# Nanobody mutations against a PIN domain nuclease

The target is a PIN domain nuclease from a toxin-antitoxin system of the Bacteroidota/Chlorobiota group.

Target sequence: MPFLLDTHTFIWFINGDPNLPKGVIKEIQSLKNQCFISIASIWEIAIKSKLGKLSFSGGFDKLEEFLTENQIEILPITFNHIQTLNELDFQHRDPFDRILIAQGISEKITILTMDQNFKLYNVTVLW

Starting nanobody (VHH), numbered sequentially: EVQLVESGGGVVQPGGSLRLSCVASRINFEFSALAWYRQTPGNQRDWLATINFLDDTNYADSVKGRFTVSRDNAKNTVYLQMNSLRPEDTALYYCRDQLKGYWGQGTLVTVSS

Structure prediction before any mutation:
Amino acid sequence: MPFLLDTHTFIWFINGDPNLPKGVIKEIQSLKNQCFISIASIWEIAIKSKLGKLSFSGGFDKLEEFLTENQIEILPITFNHIQTLNELDFQHRDPFDRILIAQGISEKITILTMDQNFKLYNVTVLW
Amino acid sequence: EVQLVESGGGVVQPGGSLRLSCVASRINFEFSALAWYRQTPGNQRDWLATINFLDDTNYADSVKGRFTVSRDNAKNTVYLQMNSLRPEDTALYYCRDQLKGYWGQGTLVTVSS
Repeated sequence: MPFLLDTHTFIWFINGDPNLPKGVIKEIQSLKNQCFISIASIWEIAIKSKLGKLSFSGGFDKLEEFLTENQIEILPITFNHIQTLNELDFQHRDPFDRILIAQGISEKITILTMDQNFKLYNVTVLW
Repeated sequence: EVQLVESGGGVVQPGGSLRLSCVASRINFEFSALAWYRQTPGNQRDWLATINFLDDTNYADSVKGRFTVSRDNAKNTVYLQMNSLRPEDTALYYCRDQLKGYWGQGTLVTVSS
């Protein structure tokens, strides 16, 4: 089953955060599932790290190796994703959340997120 | 077989310090997220600190400023430096691989006068 991690879920996963539910960890690590992280989430992480809002200073080289080790694929942004994004209502203005939602709708991928705002859109969420 | 082996526990007076070690084998230590927990009798294991593969750390409020987690990838070892120890820090201390869910057997820390 394909899953798209939201940025916070991914950060909790790489940190081994105790608040990340064991069930979510099992879904991410299951060989039966295909897990994705959006290139938009990588971009958001880079911004927050540079601004000092996120402890992610160890380098992007190691991040790519971590993704490979955990069989997490990067989901690129396509023109079709942008078309879907352009049709979304403005429930929130967070551009990173909005593109993730658009990708989830367009690709029919379930998003692993605790954020209740994702439920306002026509996208499947799991937590 | 995967093993996490804690050491460095013992008896210390209030205000004292201890350094715990946890040696890991047969895991991909470089890309692990390793954590320390503690448990008192009759209670669940409480999370204390985590260090990720980038050496970024997070701490529970109860130990922030007193405990420091660190790692040495060359030795497959994670450490917990515990300073300003209090009687309420008395517990069995465990290390854990947060991503794979493996636990160590624990090391006992007793803080008493």

All structures and binding outcomes here come from computation, not experimental measurement.

## 1. Design F53L

F53L, in CDR2, reduces predicted binding relative to the starting baseline. The binder's Phe53 rests against target Ile14, Lys62, Leu63 and Phe66. Leucine adds a backbone hydrogen bond to Lys62 but no longer reaches Leu63, suggesting that the larger ring fills this mostly hydrophobic site better.

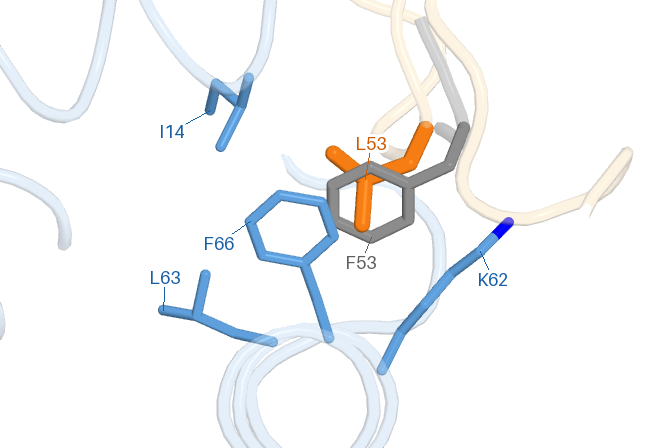
F53L is shown beside target Ile14, Lys62, Leu63 and Phe66, with the old side chain gray, the new one orange and target residues blue. Only one of the repeated predictions is pictured each time, with dashes for its possible hydrogen bonds; a bond that most other predictions lack is treated as absent in the text.

## 2. Design N52W, N58D

With N52W and N58D in CDR2, predicted affinity falls sharply. In the baseline, binder Asn52 hydrogen-bonds to target Asn15, which binder Asn58 only grazes. The variant cannot be placed reliably, so its contacts are unknown. Tryptophan may be too bulky, but the added charge could also contribute.

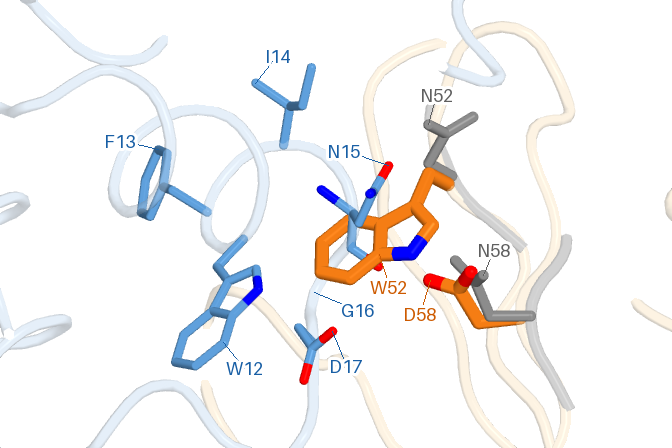
N52W and N58D are overlaid on the baseline pose near target Trp12 through Asp17.

## 3. Design D56N, R96G

Combining D56N in CDR2 with R96G in CDR3 gives a far poorer predicted binder. Binder Asn56 keeps the aspartate's contact with target Ser55, bonds to its backbone and reaches target Leu54. Glycine removes Arg96's potentially repulsive approach to target Lys22. Both changes look benign, yet CDR1 loses its hydrogen bond to target Glu69 and its contact with Phe66. This design alone cannot separate the mutations.

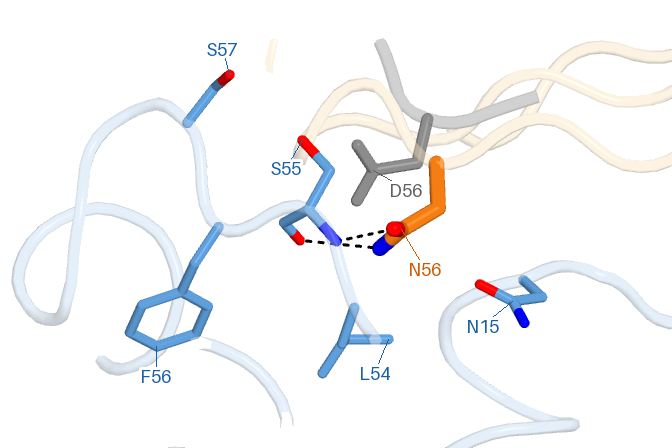
D56N is shown with target Asn15 and Leu54 through Ser57.

## 4. Design N52L, D56E

The modelled interaction gets much weaker with N52L and D56E, both in CDR2. Leucine cannot reproduce binder Asn52's side-chain hydrogen bond to target Asn15, and glutamate lengthens the acidic side chain beside target Ser55. No dependable pose emerges, and either mutation could be responsible.

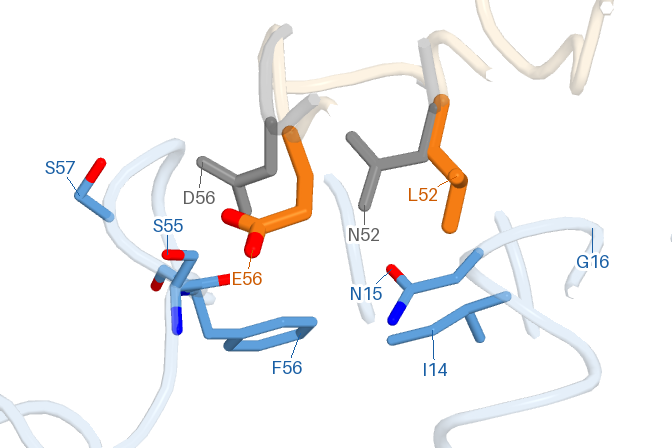
D56E and N52L are overlaid on the baseline pose near target Ile14 through Gly16 and Ser55 through Ser57.

## 5. Design D56N

D56N alone improves predicted binding and becomes the baseline. Where binder Asp56 simply leans on the target's loop at Ser55, asparagine hydrogen-bonds to the Ser55 backbone and to Ser57. The amide, which can donate as well as accept hydrogen bonds, probably suits this loop better. The result also implicates R96G in the decline of design 3, although Arg96's target contacts do not explain why.

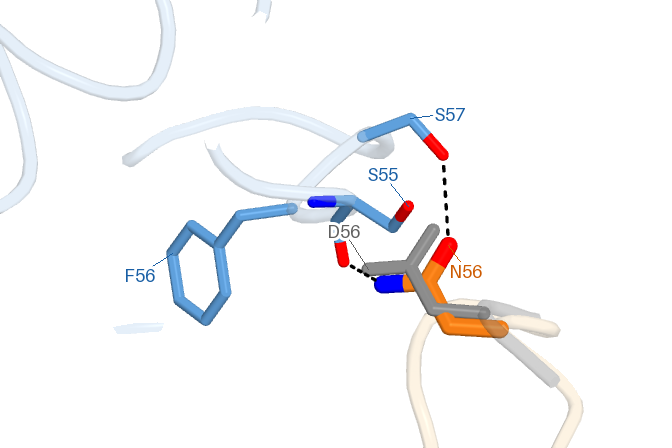
D56N is shown with target Ser55, Phe56 and Ser57.

## 6. Design F53K

Predicted affinity falls steeply with F53K. Binder Phe53 lies against target Ile14, Lys62 and Phe66, whereas the lysine variant has no trustworthy pose. A positive charge among hydrophobic side chains, close to another lysine, is probably costly.

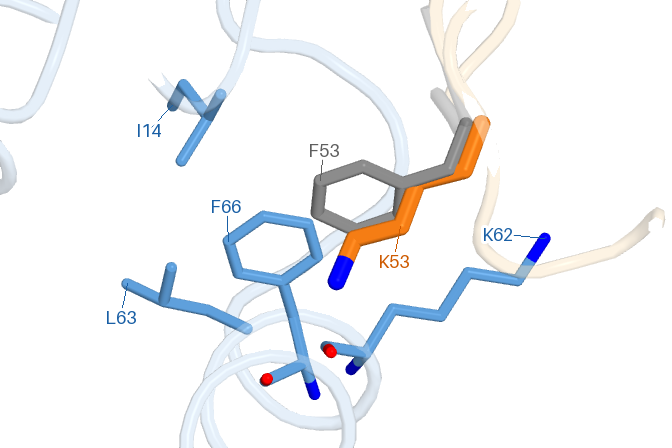
F53K is overlaid on the baseline pose beside target Ile14, Lys62, Leu63 and Phe66.

## 7. Design F53Y

F53Y leaves predicted binding essentially unchanged, and the baseline stays. Binder Tyr53 retains target Ile14 and Phe66 but gives up Lys62, which binder Phe31 now touches. The ring appears to preserve the main hydrophobic fit, with no evident benefit from the hydroxyl.

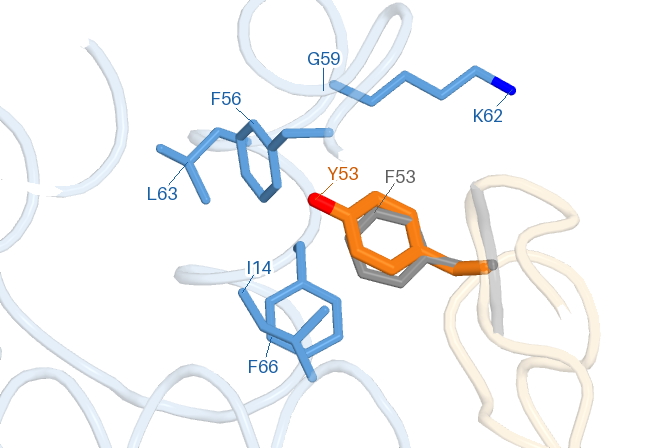
F53Y is shown with target Ile14, Phe56, Gly59, Lys62, Leu63 and Phe66.

## 8. Design N28G, N52G

N28G in CDR1 together with N52G in CDR2 yields a poorer predicted binder. Binder Asn28 loses its hydrogen bond to target Glu69, and Asn52 its bond to target Asn15. A new backbone bond between binder Phe53 and target Ile14 apparently does not compensate. Glycine may also loosen either loop, and the separate costs are unresolved.

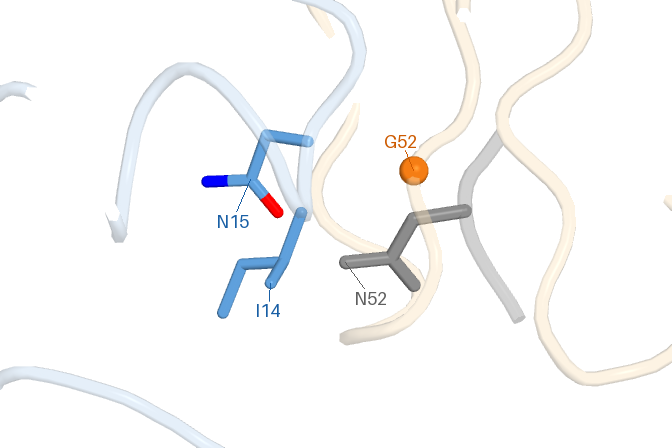
N52G is shown beside target Ile14 and Asn15.

## 9. Design F31L

Predicted affinity rises with F31L in CDR1, which joins D56N in the baseline. Leucine keeps the phenylalanine's contacts with target Glu65 and Phe66 and adds Glu69 on the same helix. Binder Glu30 forms a salt bridge with target Lys62 and moves away from the like-charged Glu65, while binder Asn52 bonds to the target's Ile14 backbone. The smaller side chain may let CDR1 settle more favorably, even though binder Asn28 releases Glu69.

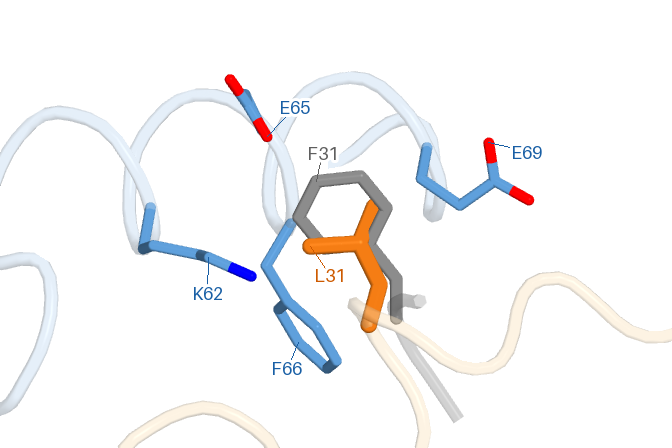
F31L is shown with target Lys62, Glu65, Phe66 and Glu69.

## 10. Design L99Y

With L99Y in CDR3, predicted binding is about the same, and the baseline keeps leucine. Both binder residues contact target Phe13 and Phe66 and bond through their backbone to Gln29. Tyrosine also touches target Ile14 and hydrogen-bonds to its backbone, but these additions bring no net gain.

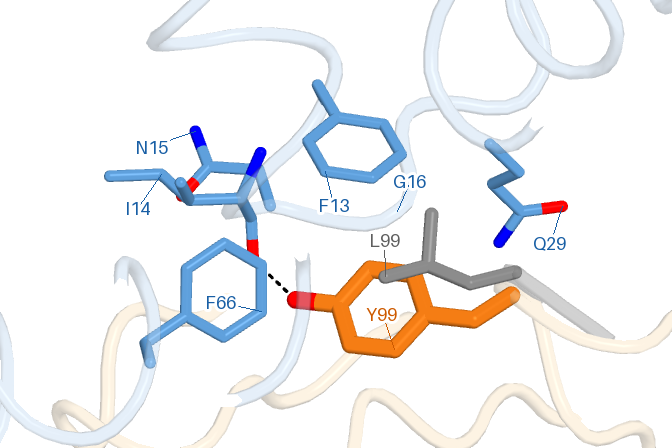
L99Y is shown with target Phe13 through Gly16, Gln29 and Phe66.

## 11. Design N56Q

N56Q makes the modelled interaction weaker. Binder Gln56 still bonds to the target's Ser55 backbone but loses the hydrogen bond to Asn15 and the contact with target Leu54 that asparagine makes in this baseline. The salt bridge from binder Glu30 to target Lys62 also disappears. The longer side chain probably positions its amide less well.

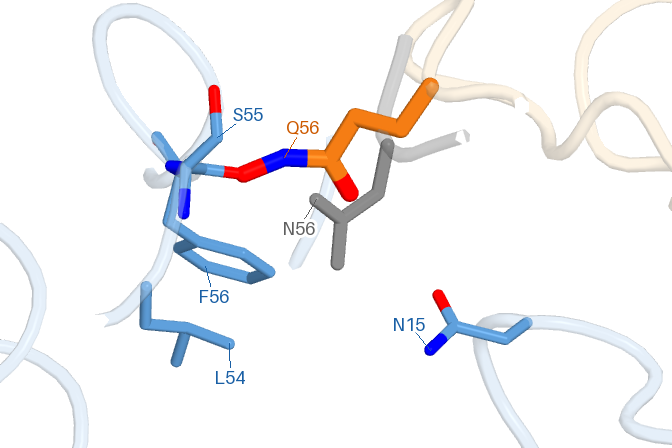
N56Q is shown with target Asn15, Leu54, Ser55 and Phe56.

## 12. Design L54V

Predicted binding is reduced by L54V in CDR2. Binder Leu54 sits against target Phe56 while its backbone bonds to target Ser55 and Ser57. Valine keeps only the Phe56 contact, and binder Glu30 loses its salt bridge. A short side chain branching next to the backbone may hold this loop in a less suitable shape.

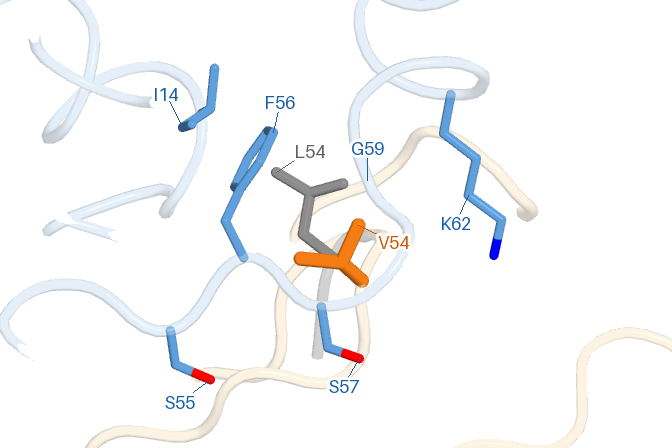
L54V is shown with target Ile14, Ser55 through Ser57, Gly59 and Lys62.

## 13. Design F53D

F53D produces a much poorer predicted binder. The baseline's ring meets target Ile14, Lys62, Leu63 and Phe66, but the variant's placement is uncertain. As with lysine, a charge probably suits this hydrophobic site badly, even one that could pair with Lys62.

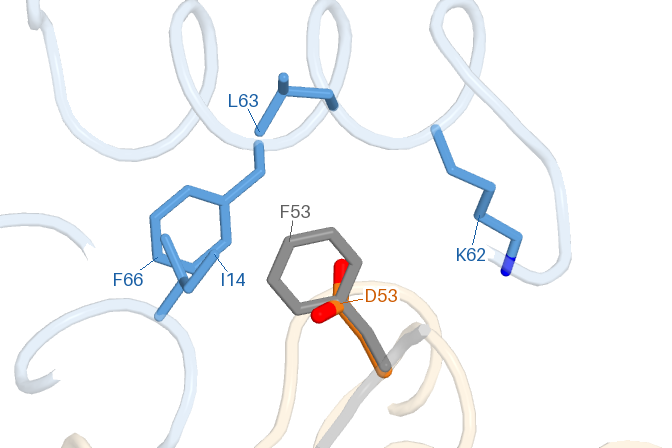
F53D is overlaid on the baseline pose beside target Ile14, Lys62, Leu63 and Phe66.

## 14. Design E30S, D55G

When E30S in CDR1 accompanies D55G in CDR2, predicted affinity falls. Binder Glu30's salt bridge and backbone hydrogen bond to target Lys62 dwindle to a glancing contact. Glycine likewise removes binder Asp55's hydrogen bond to target Ser57. Either loss of polar pairing could account for the decline.

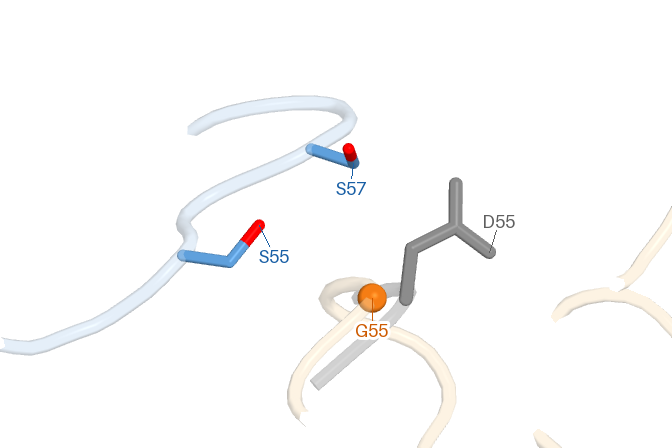
D55G is shown beside target Ser55 and Ser57.

## 15. Design T50E, R96Q

T50E in CDR2 plus R96Q in CDR3 greatly reduces predicted binding. Binder Thr50 only brushes target Asn15, Gly16 and Pro18, and Arg96 has no persistent target contact. The variant lacks a reliable pose. Glutamate may crowd the target's loop, or Arg96 may support the nanobody's own structure, as design 3 could also suggest.

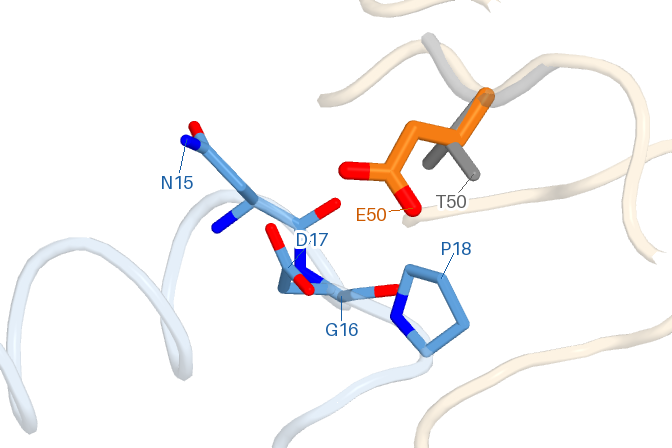
T50E is overlaid on the baseline pose near target Asn15 through Pro18.

## 16. Design L31Y, Q98T

With L31Y in CDR1 and Q98T in CDR3, the modelled interaction gets far weaker. Binder Tyr31 hydrogen-bonds to target Glu65 but abandons Phe66 and Glu69, and binder Glu30's salt bridge breaks. Binder Thr98 still touches target Gly16 but lacks glutamine's bond to its backbone. A ring at 31 may fit poorly, consistent with design 9, though the shorter side chain at 98 could matter too.

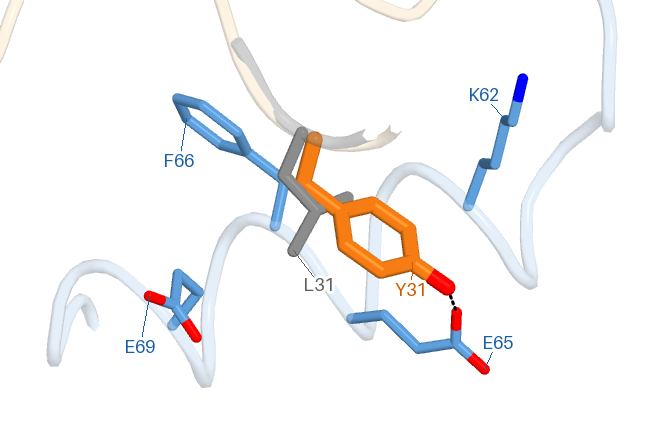
L31Y is shown with target Lys62, Glu65, Phe66 and Glu69.

## 17. Design L54F, L99Q

L54F in CDR2 and L99Q in CDR3 give a better predicted binder, and both enter the baseline. Binder Phe54 gives up the backbone bonds to target Ser55 and Ser57 but spreads across target Ile14, Phe56, Gly58 and Gly59, where the glycines plausibly leave room for a ring. Binder Gln99 retains leucine's contacts and adds hydrogen bonds to the backbones of target Phe13 and Ile14. The gain cannot be assigned to either mutation from this design.

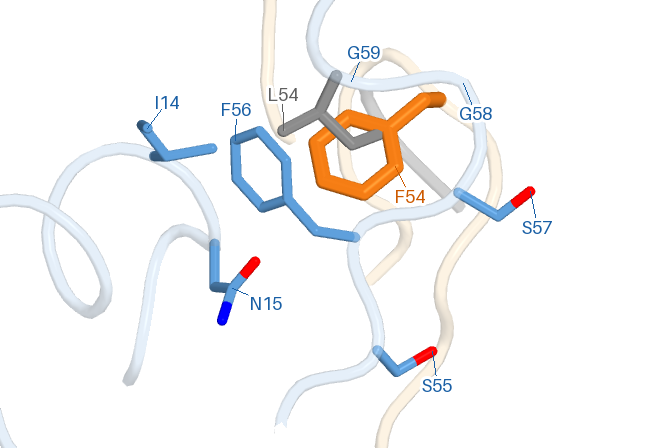
L54F is shown with target Ile14, Asn15 and Ser55 through Gly59.

## 18. Design Q99Y

Q99Y causes a large fall in predicted affinity. Binder Tyr99 bonds to the target's Ile14 backbone but not to that of Phe13. Meanwhile, binder Phe53 loses target Ile14 and Gly59, and binder Phe54 loses Gly58. Tyrosine was tolerated alongside Leu54 in design 10, so rings at 54 and 99 may compete around target Ile14. Glutamine thus appears important when Phe54 is present.

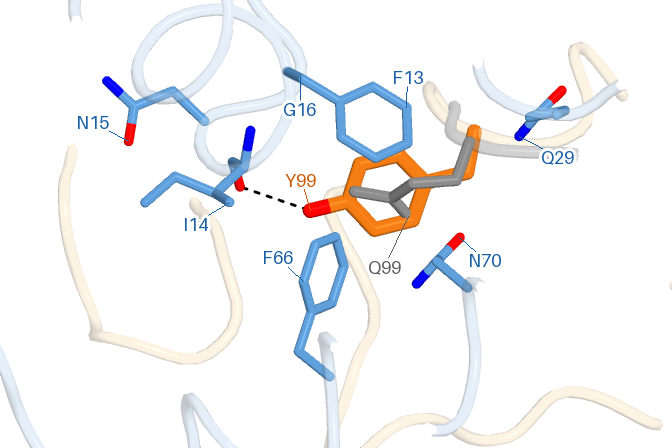
Q99Y is shown with target Phe13 through Gly16, Gln29, Phe66 and Asn70.

## 19. Design N52T

The modelled interaction gets weaker with N52T. Binder Thr52 still touches target Asn15 but no longer hydrogen-bonds to it. This single mutation suggests that asparagine's reach and amide matter, in keeping with the declines in the paired mutations at this position.

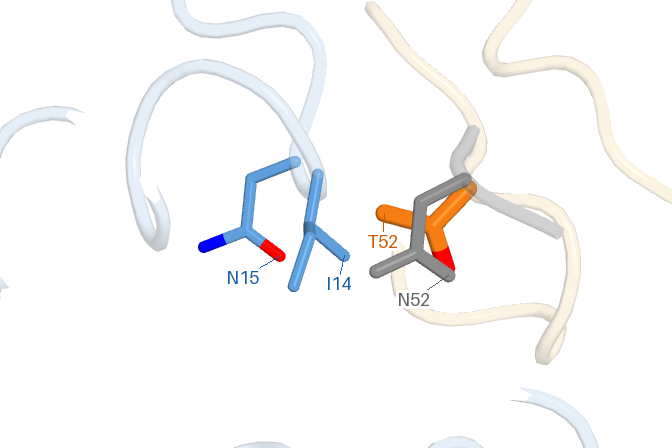
N52T is shown beside target Ile14 and Asn15.

## Final design

Design 17 is the best overall, carrying F31L, L54F, D56N and L99Q. Its predicted binding is greatly improved over the start, and its modelled interface is confident.

Final sequence: EVQLVESGGGVVQPGGSLRLSCVASRINFELSALAWYRQTPGNQRDWLATINFFDNTNYADSVKGRFTVSRDNAKNTVYLQMNSLRPEDTALYYCRDQQKGYWGQGTLVTVSS

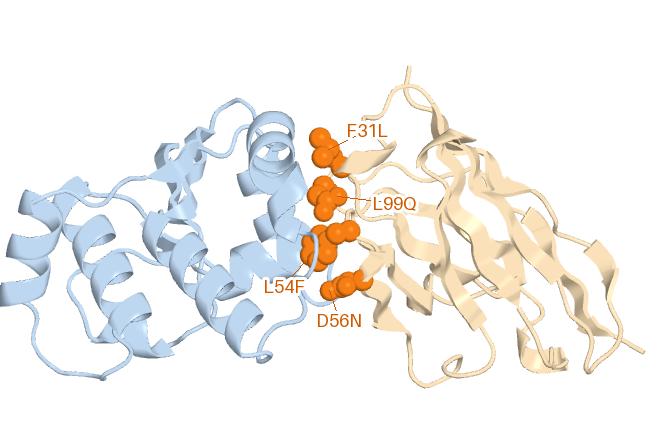
The final complex is shown with the target pale blue, the binder pale orange and side chains that differ from the start as orange spheres.

## What the predictions favor

The predictions favor hydrophobic coverage around target Ile14 and Phe66. Binder position 53 prefers phenylalanine or tyrosine, and position 31 prefers leucine to phenylalanine. Phe54 lies over target Phe56, Gly58 and Gly59, and is favored in combination with Gln99.

Around this patch, the models favor amides of the right length: binder Asn52 facing target Asn15, Asn56 at the Ser55 loop, and Gln99 at the Phe13 and Ile14 backbones. Binder Gln98 bonds to target Gly16, while Glu30 and Lys100 form salt bridges with target Lys62 and Glu69, respectively, although none of these three is mutated alone.

The predictions argue against charge or a smaller side chain at binder position 53, valine at 54, aspartate or glutamine at 56, and tyrosine at 99 alongside Phe54. Asn52 is best retained, and probably also Arg96, since both designs that replace the arginine are far poorer predicted binders.